The site on HsaB, the reductase subunit of an actinomycete flavin-dependent monooxygenase, posed a problem of mixed chemistry: a binder had to cover nonpolar side chains spread over a helix, loops and strands while accommodating the charged groups among them.

Target sequence: MNAPEDQMWTIGGPVDAVAMRHTMAAFPSGVTILTTRLGERSVGMTISSFASVSICPPLLLQCVARGAGSLPAFRIGGSVAVNILARDQAHLAHRFASKVENRFEGVEFDTDDNGCPVLAGAAASVSGFIDRIYDAGDHVILLIRACVVRRDETLPLLYYAGRMHDWMDTVGSMVAS

Starting 66-residue minibinder: GFFTEEEIKKYLDEEDEKMLRKVAKEVVEKMKENGEEVDENSEEKAYEILRDFYMAIMAQFYGFLQ

Modelled complex:
């Protein structure tokens, strides 16, 4: 009758999808839109998995689900831009995760020297190319060589506890409590 | 906070500090507009929360907490 309902599973316990998502949700992160040019078509997708890898050479990574419809546009040697969203750009995060056909409609962007969209108002961006692609379970890891970086003085979009946050409301609530 | 004073000084530059202090003032202004209770410590508390989240996010980009 006495199930160990309060037992900690920090060592040796099973890791299922619920435990994995719950644990990862404790880590606050930014949100990015990875873009490329495929012929005359602009391609972009929302990605929250991002990490710096190396300073010399300058490398970063992003993880993309194998089932992502945009994944075929991202090839070894292909040019990309990584757009780190600003705090007022949650709408872009939603748009580039949606199934709408024209994700770029009504979106203000410039193009870098290789034709990749660089989203206006982003907190930062990186132009570069895909150096390697590694298999990683239900995802691939894109290893990206950074060639040009840009940064504004604004807060990035906050992703935490499974949702995007308005810094003003979230911080205000924590101050008040 | 999540971070020591030494870590904060090492990884948070002057422009980040200035931006975070500005946003902290804006948080307090919004709290007042929403009718929330505000006191003389609210701005510093807002700054500390903002700083800790910001540094956690920036760790993704710099690897300085690895």
């Amino acid at each position: 009758m006495n199930a160990p309902e309060d037992q900690m599973w920090t060592i040796g316990g099973p890791v299922d999808a619920v435990a994995m998502r719950h644990t990862m949700a404790a880590f606050p992160s930014g949100v990015t839109i990875l873009t490329t040019r495929l012929g005359e078509r602009s391609v972009g997708m929302t990605i929250s998995s991002f990490a710096s890898v190396s300073i010399c050479p300058p490398l970063l990574l992003q993880c993309v689900a194998r089932g992502a419809g945009s994944l075929p546009a991202f090839r070894i040697g292909g040019s990309v831009a990584v757009n780190i969203l600003a705090r007022d750009q949650a709408h872009l995060a939603h748009r580039f995760a949606s199934k709408v056909e024209n994700r770029f409609e009504g979106v203000e962007f410039d193009t870098d020297d290789n034709g990749c969209p660089v989203l206006a108002g982003a907190a930062a961006s990186v132009s570069g190319f895909i150096d390697r692609i590694y298999d990683a379970g239900d995802h691939v890891i894109l290893l990206i060589r950074a060639c040009v970086v840009r940064r504004d003085e604004t807060l990035p979009l906050l992703y935490y506890a499974g949702r995007m946050h308005d810094w003003m409301d979230t911080v205000g609530s924590m101050v008040a409590s | 906070g999540f971070f020591t004073e030494e870590e904060i000084k090492k990884y948070l530059d002057e422009e980040d500090e200035k931006m975070l202090r500005k946003v902290a003032k804006e948080v307090v202004e919004k709290m007042k507009e929403n009718g929330e209770e505000v006191d003389e410590n609210s701005e510093e508390k807002a700054y500390e929360i903002l700083r800790d989240f910001y540094m956690a996010i920036m760790a993704q980009f710099y690897g300085f907490l690895q």

All structures and binding outcomes here were computed, and none was measured. Initially, the binder's second and third helices covered target Leu155, Trp167, Met168 and Val171, and binder Asp16 paired with target Arg151. Each candidate was made from and compared with the working design, the best binder up to that point.

The first candidate, Lys30Tyr + Leu50Val, was predicted to stabilize the complex and became the working design. In helix 2, Lys30's salt bridge to target Asp169 gave way to tyrosine packing against both Asp169 and Met168. In helix 3, the smaller Val50 still reached target Trp167 and Val171. Broader coverage by the ring may have helped, but neither replacement was tested alone.

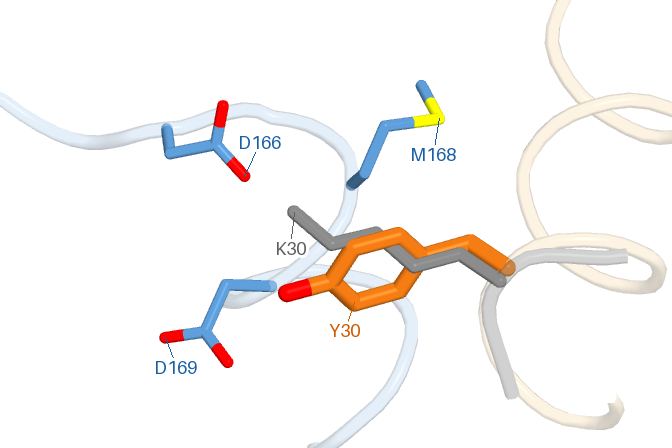
Lys30Tyr is shown beside target Asp166, Met168 and Asp169, with the old side chain gray, the new one orange and target residues blue. Dashes in these pictures mark polar contacts in a single prediction; the text goes by what most predictions agree on, which may be fewer bonds.

Met19Glu + Val27Arg was predicted to destabilize the complex severely and was dropped. No reliable binding arrangement emerged. In helix 2, Met19 had rested on target Leu155, and Val27 on Met168 and Val171, so both replacements probably put charge against nonpolar surface.

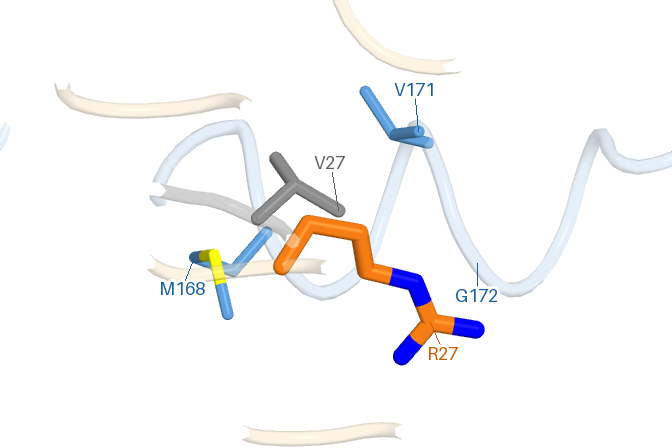
Val27Arg is shown with target Met168, Val171 and Gly172.

A large destabilization was also predicted for Met19Ile + Val27Arg + Met31Ile, again without a dependable pose. Position 19 stayed nonpolar this time, making the shared arginine the likelier cause. However, isoleucine might also have disrupted Met19's packing or Met31's contacts with target Gly172, Val175 and Ala176.

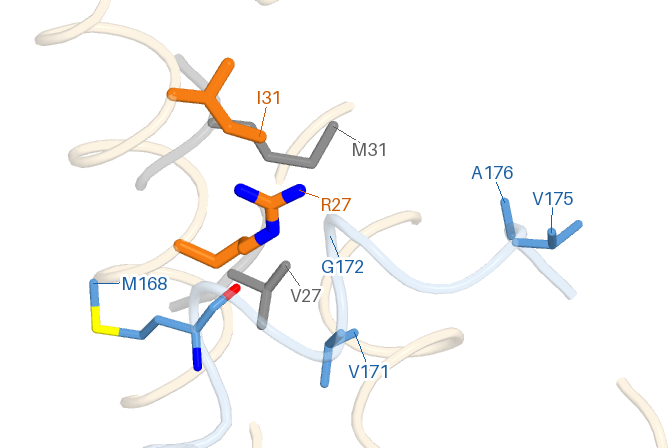
Val27Arg and Met31Ile appear with target Met168, Val171, Gly172, Val175 and Ala176.

Tyr30Phe + Ala56Pro was predicted to destabilize the complex greatly. Phe30 still lay against target Met168 and Asp169, and Pro56 against Pro28, so the contacts did not explain the result. Proline lacks a backbone amide hydrogen and may have distorted helix 3, although the lost tyrosine hydroxyl could have contributed.

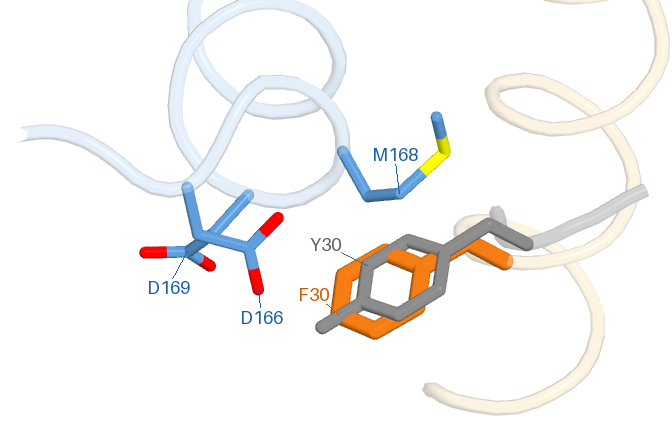
Tyr30Phe is drawn beside target Asp166, Met168 and Asp169.

On its own, Phe53Leu destabilized the modelled complex. The ring had extended from helix 3 to target Pro28, Leu158, Tyr160, Trp167 and Met174, whereas leucine retained only Trp167. Binder Ala56 also lost touch with target Pro28. Leucine was apparently too small to span this hydrophobic pocket, and Phe53 stayed.

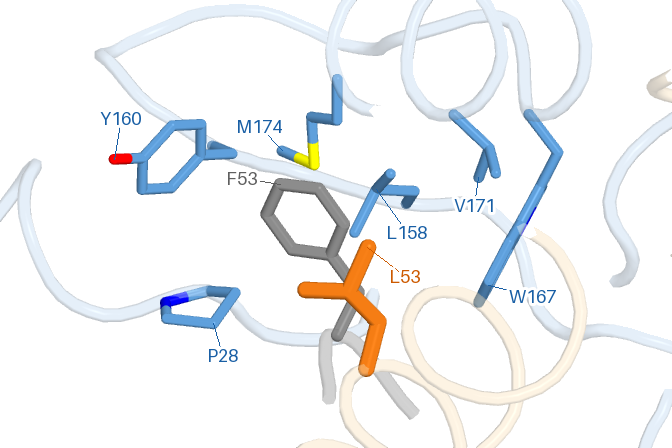
Phe53Leu is shown among target Pro28, Leu158, Tyr160, Trp167, Val171 and Met174.

Glu26Asp left predicted stability essentially unchanged and was not adopted. The shorter side chain in helix 2 lost its salt bridge to target Arg87 but kept contact with Met168, suggesting that the ion pair contributed little.

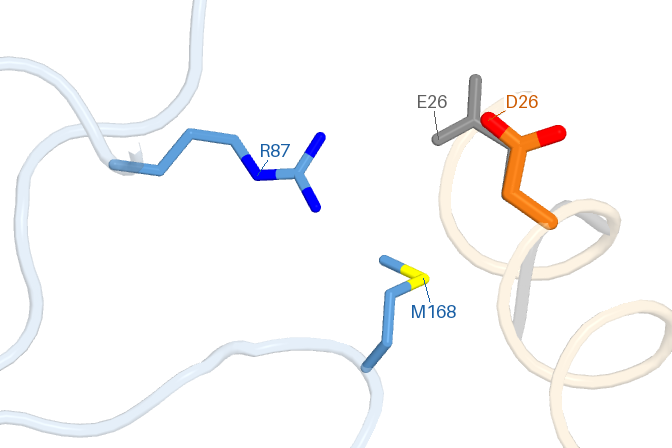
Glu26Asp is drawn with target Arg87 and Met168.

With Glu26Met + Tyr54Leu, the predicted destabilization was severe, and the binder could not be placed with confidence. Tyr54 in helix 3 had hydrogen-bonded to target Arg151 while packing against Leu155 and Pro156, a dual role leucine could not fill. Because Glu26's salt bridge had seemed dispensable, losing the tyrosine was the more plausible cause.

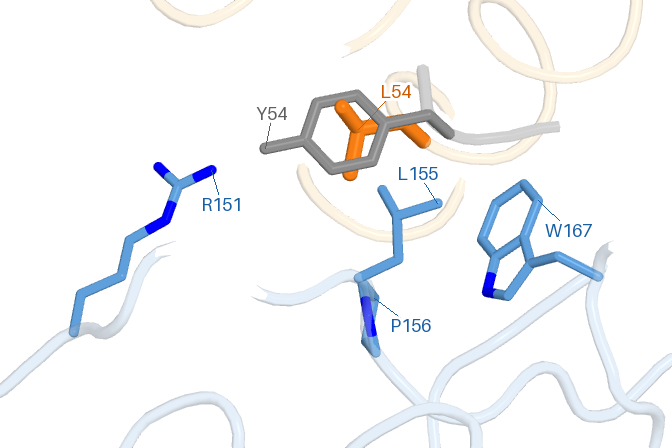
Tyr54Leu appears with target Arg151, Leu155, Pro156 and Trp167.

Val23His + Gly63Lys was predicted to stabilize the complex and was carried forward. In helix 2, His23 preserved valine's contact with target Leu155 and added packing and a hydrogen bond to Arg87, suiting a boundary between nonpolar and charged surface. Gly63 had only grazed target Ser52, and Lys63 made no lasting contact, though it may have favored helix 3 by replacing a flexible glycine.

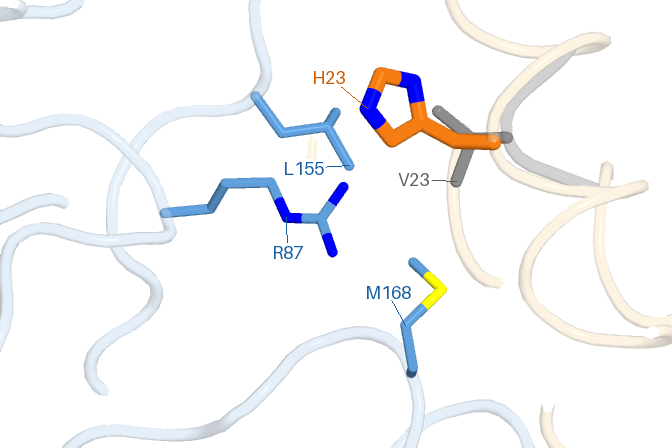
Val23His is shown beside target Arg87, Leu155 and Met168.

Further stabilization was predicted for Glu36Met, which joined the working design. This loop position had scarcely reached target Ala176, but methionine settled against Gly172. Glycine leaves a helix surface open, and a flexible nonpolar chain probably covered it better than a carboxylate could.

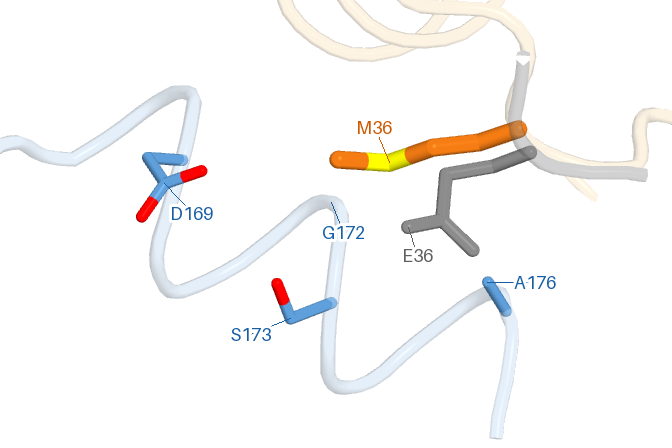
Glu36Met is drawn with target Asp169, Gly172, Ser173 and Ala176.

Ala46Met was predicted to destabilize the complex sharply, leaving no credible pose. Alanine in helix 3 had made only glancing contact with target Val171 and Val175. That light contact evidently did not imply spare room, and methionine probably crowded the target helix or the binder's own core.

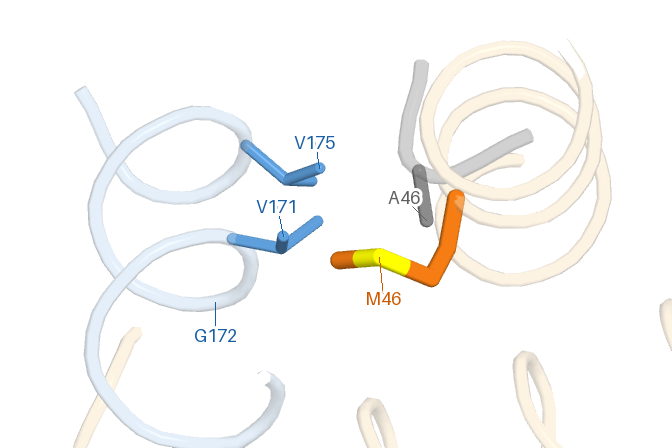
Ala46Met appears with target Val171, Gly172 and Val175.

Glu15Lys + Glu48Gln made no appreciable difference to predicted stability and was set aside. In helix 2, Lys15 turned a like-charge approach to target Glu153 into a salt bridge, while position 48 in helix 3 stayed off the interface. Water may have screened the new ion pair.

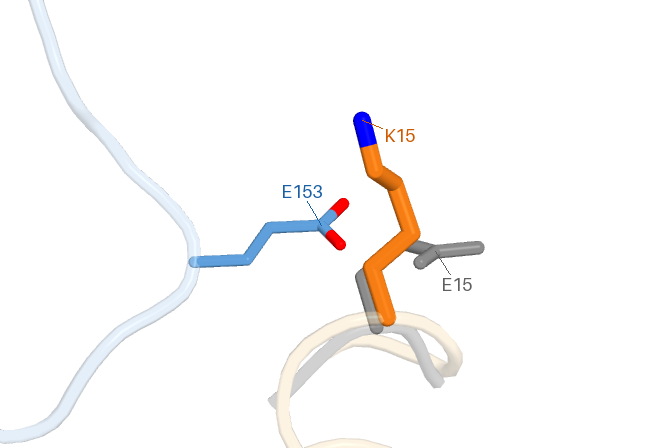
Glu15Lys is shown opposite target Glu153.

Glu15Lys + Glu17Ile + Tyr62Phe stabilized the complex in the prediction, and all three were retained. Lys15 now simply packed against target Glu153, and position 17 in helix 2 remained out of contact. In helix 3, Phe62 lay against target Arg151, where the tyrosine had no steady contact in the working design. Binder Met58 also gained target Pro156, and binder Gln60 gained Ala51. The preceding candidate suggested that Lys15 was insufficient, but no single replacement could be credited.

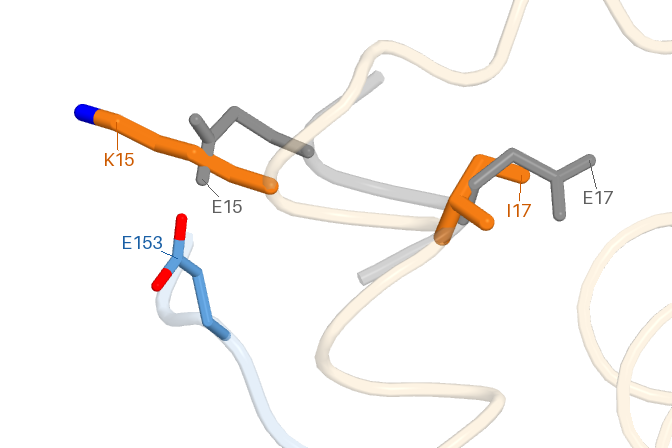
Glu15Lys and Glu17Ile are drawn with target Glu153.

Tyr30Arg + Ala56Gly was predicted to destabilize the complex. Tyr30 had by then been hydrogen-bonding to target Asp169 as well as packing there. Arginine formed salt bridges to Asp166 and Asp169 and kept Met168, but binder Met36 and Ile57 lost target Gly172 and Leu158, respectively. Gly56, only brushing the target, may have loosened helix 3, as proline may have done earlier.

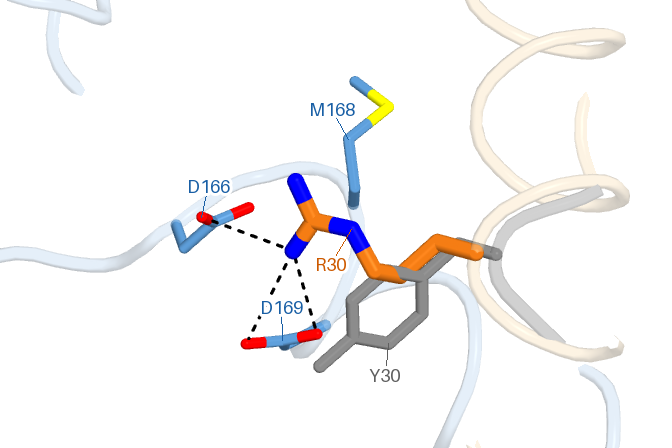
Tyr30Arg is shown with target Asp166, Met168 and Asp169.

For Glu26Tyr + Val50Tyr, a severe destabilization was predicted, with no trustworthy pose. Val50 had nestled among target Leu155, Trp167 and Val171, in a position that had accepted leucine but probably could not hold tyrosine. Replacing Glu26 with a ring near target Arg87 and Met168 may have added to the cost.

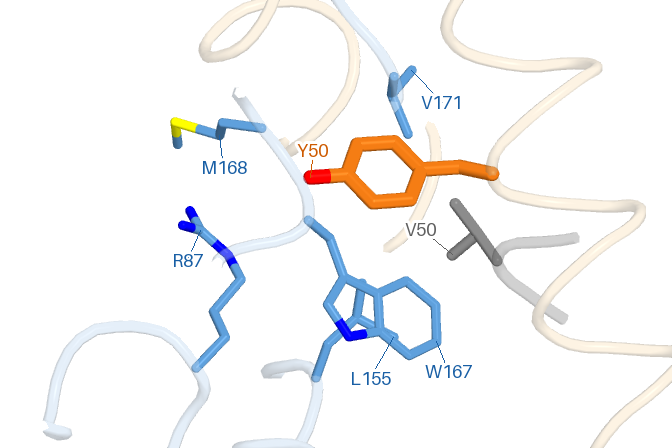
Val50Tyr appears among target Arg87, Leu155, Trp167, Met168 and Val171.

Met31Leu destabilized the computed complex and was not kept. Leucine in helix 2 still met target Gly172 and Val175 but missed Ala176, and binder Met36 lost Gly172. Methionine's longer, unbranched chain seemed to fit this shallow surface better.

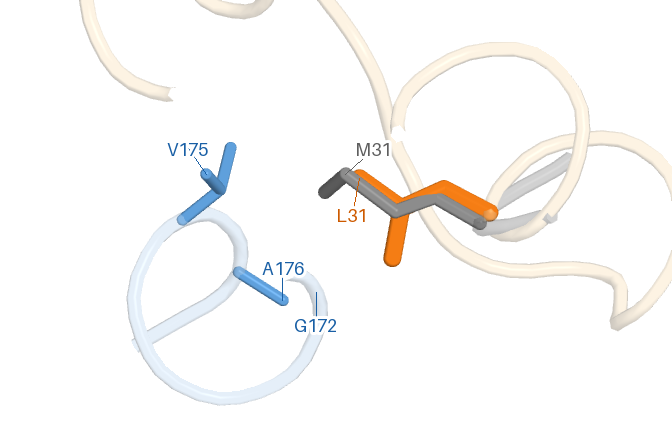
Met31Leu is drawn with target Gly172, Val175 and Ala176.

Met19Ser + Phe64Val + Leu65Asp was predicted to destabilize the complex strongly. Ser19 gave up nearly all of methionine's packing on target Glu153, Thr154 and Leu155. At the end of helix 3, Phe64 had covered target Ser52, Pro58, Leu59 and Leu60, whereas valine only skimmed Ser52 and Ile55. In the terminal loop, Asp65 lost leucine's contact with target Arg151 despite its complementary charge. Lost packing was the likely cause, although the three contributions could not be separated.

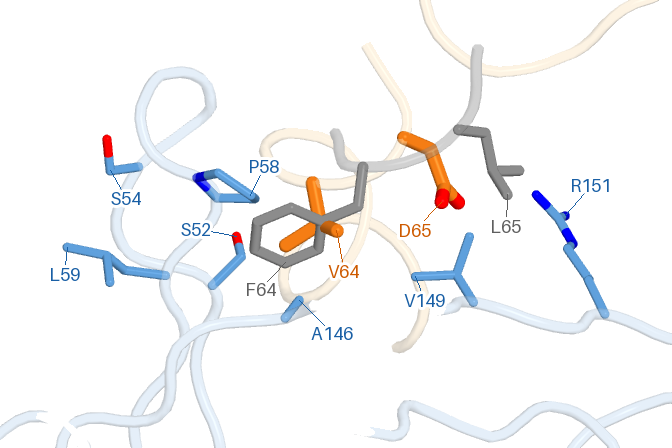
Phe64Val and Leu65Asp are shown near target Ser52, Ser54, Pro58, Leu59, Val149 and Arg151.

The best design carried Glu15Lys + Glu17Ile + Val23His + Lys30Tyr + Glu36Met + Leu50Val + Tyr62Phe + Gly63Lys. It was predicted to form a far more stable complex than the starting binder, with a confidently modelled interface.

Final sequence: GFFTEEEIKKYLDEKDIKMLRKHAKEVVEYMKENGMEVDENSEEKAYEIVRDFYMAIMAQFFKFLQ

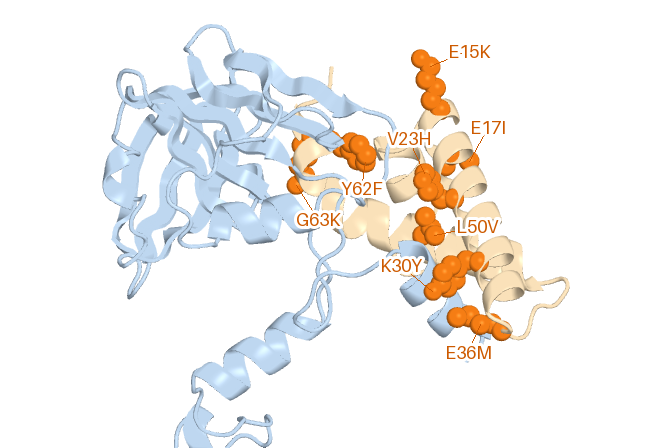
The final complex is shown with the target pale blue, the binder pale orange and side chains that differ from the start as orange spheres.

Overall, the predictions favored closely fitted nonpolar side chains along the target helix from Trp167 to Ala176: a large ring at binder position 53, methionines at 31 and 36, and a small residue at 46. Less directly, they favored compact aliphatic residues at 27 and 50 and substantial hydrophobic ones at 19, 64 and 65. Binder Ile57 and Phe61 also packed extensively but were never varied. At the polar borders, the favored designs combined packing with hydrogen bonding, using His23, Tyr30 and Tyr54 against target Arg87, Asp169 and Arg151, respectively. Salt bridges at binder positions 15, 26 and 30 offered no evident advantage. The predictions argued against charge on the hydrophobic patch, extra bulk at 46 or 50, shrinking the large anchoring side chains, and proline or glycine at position 56 within helix 3.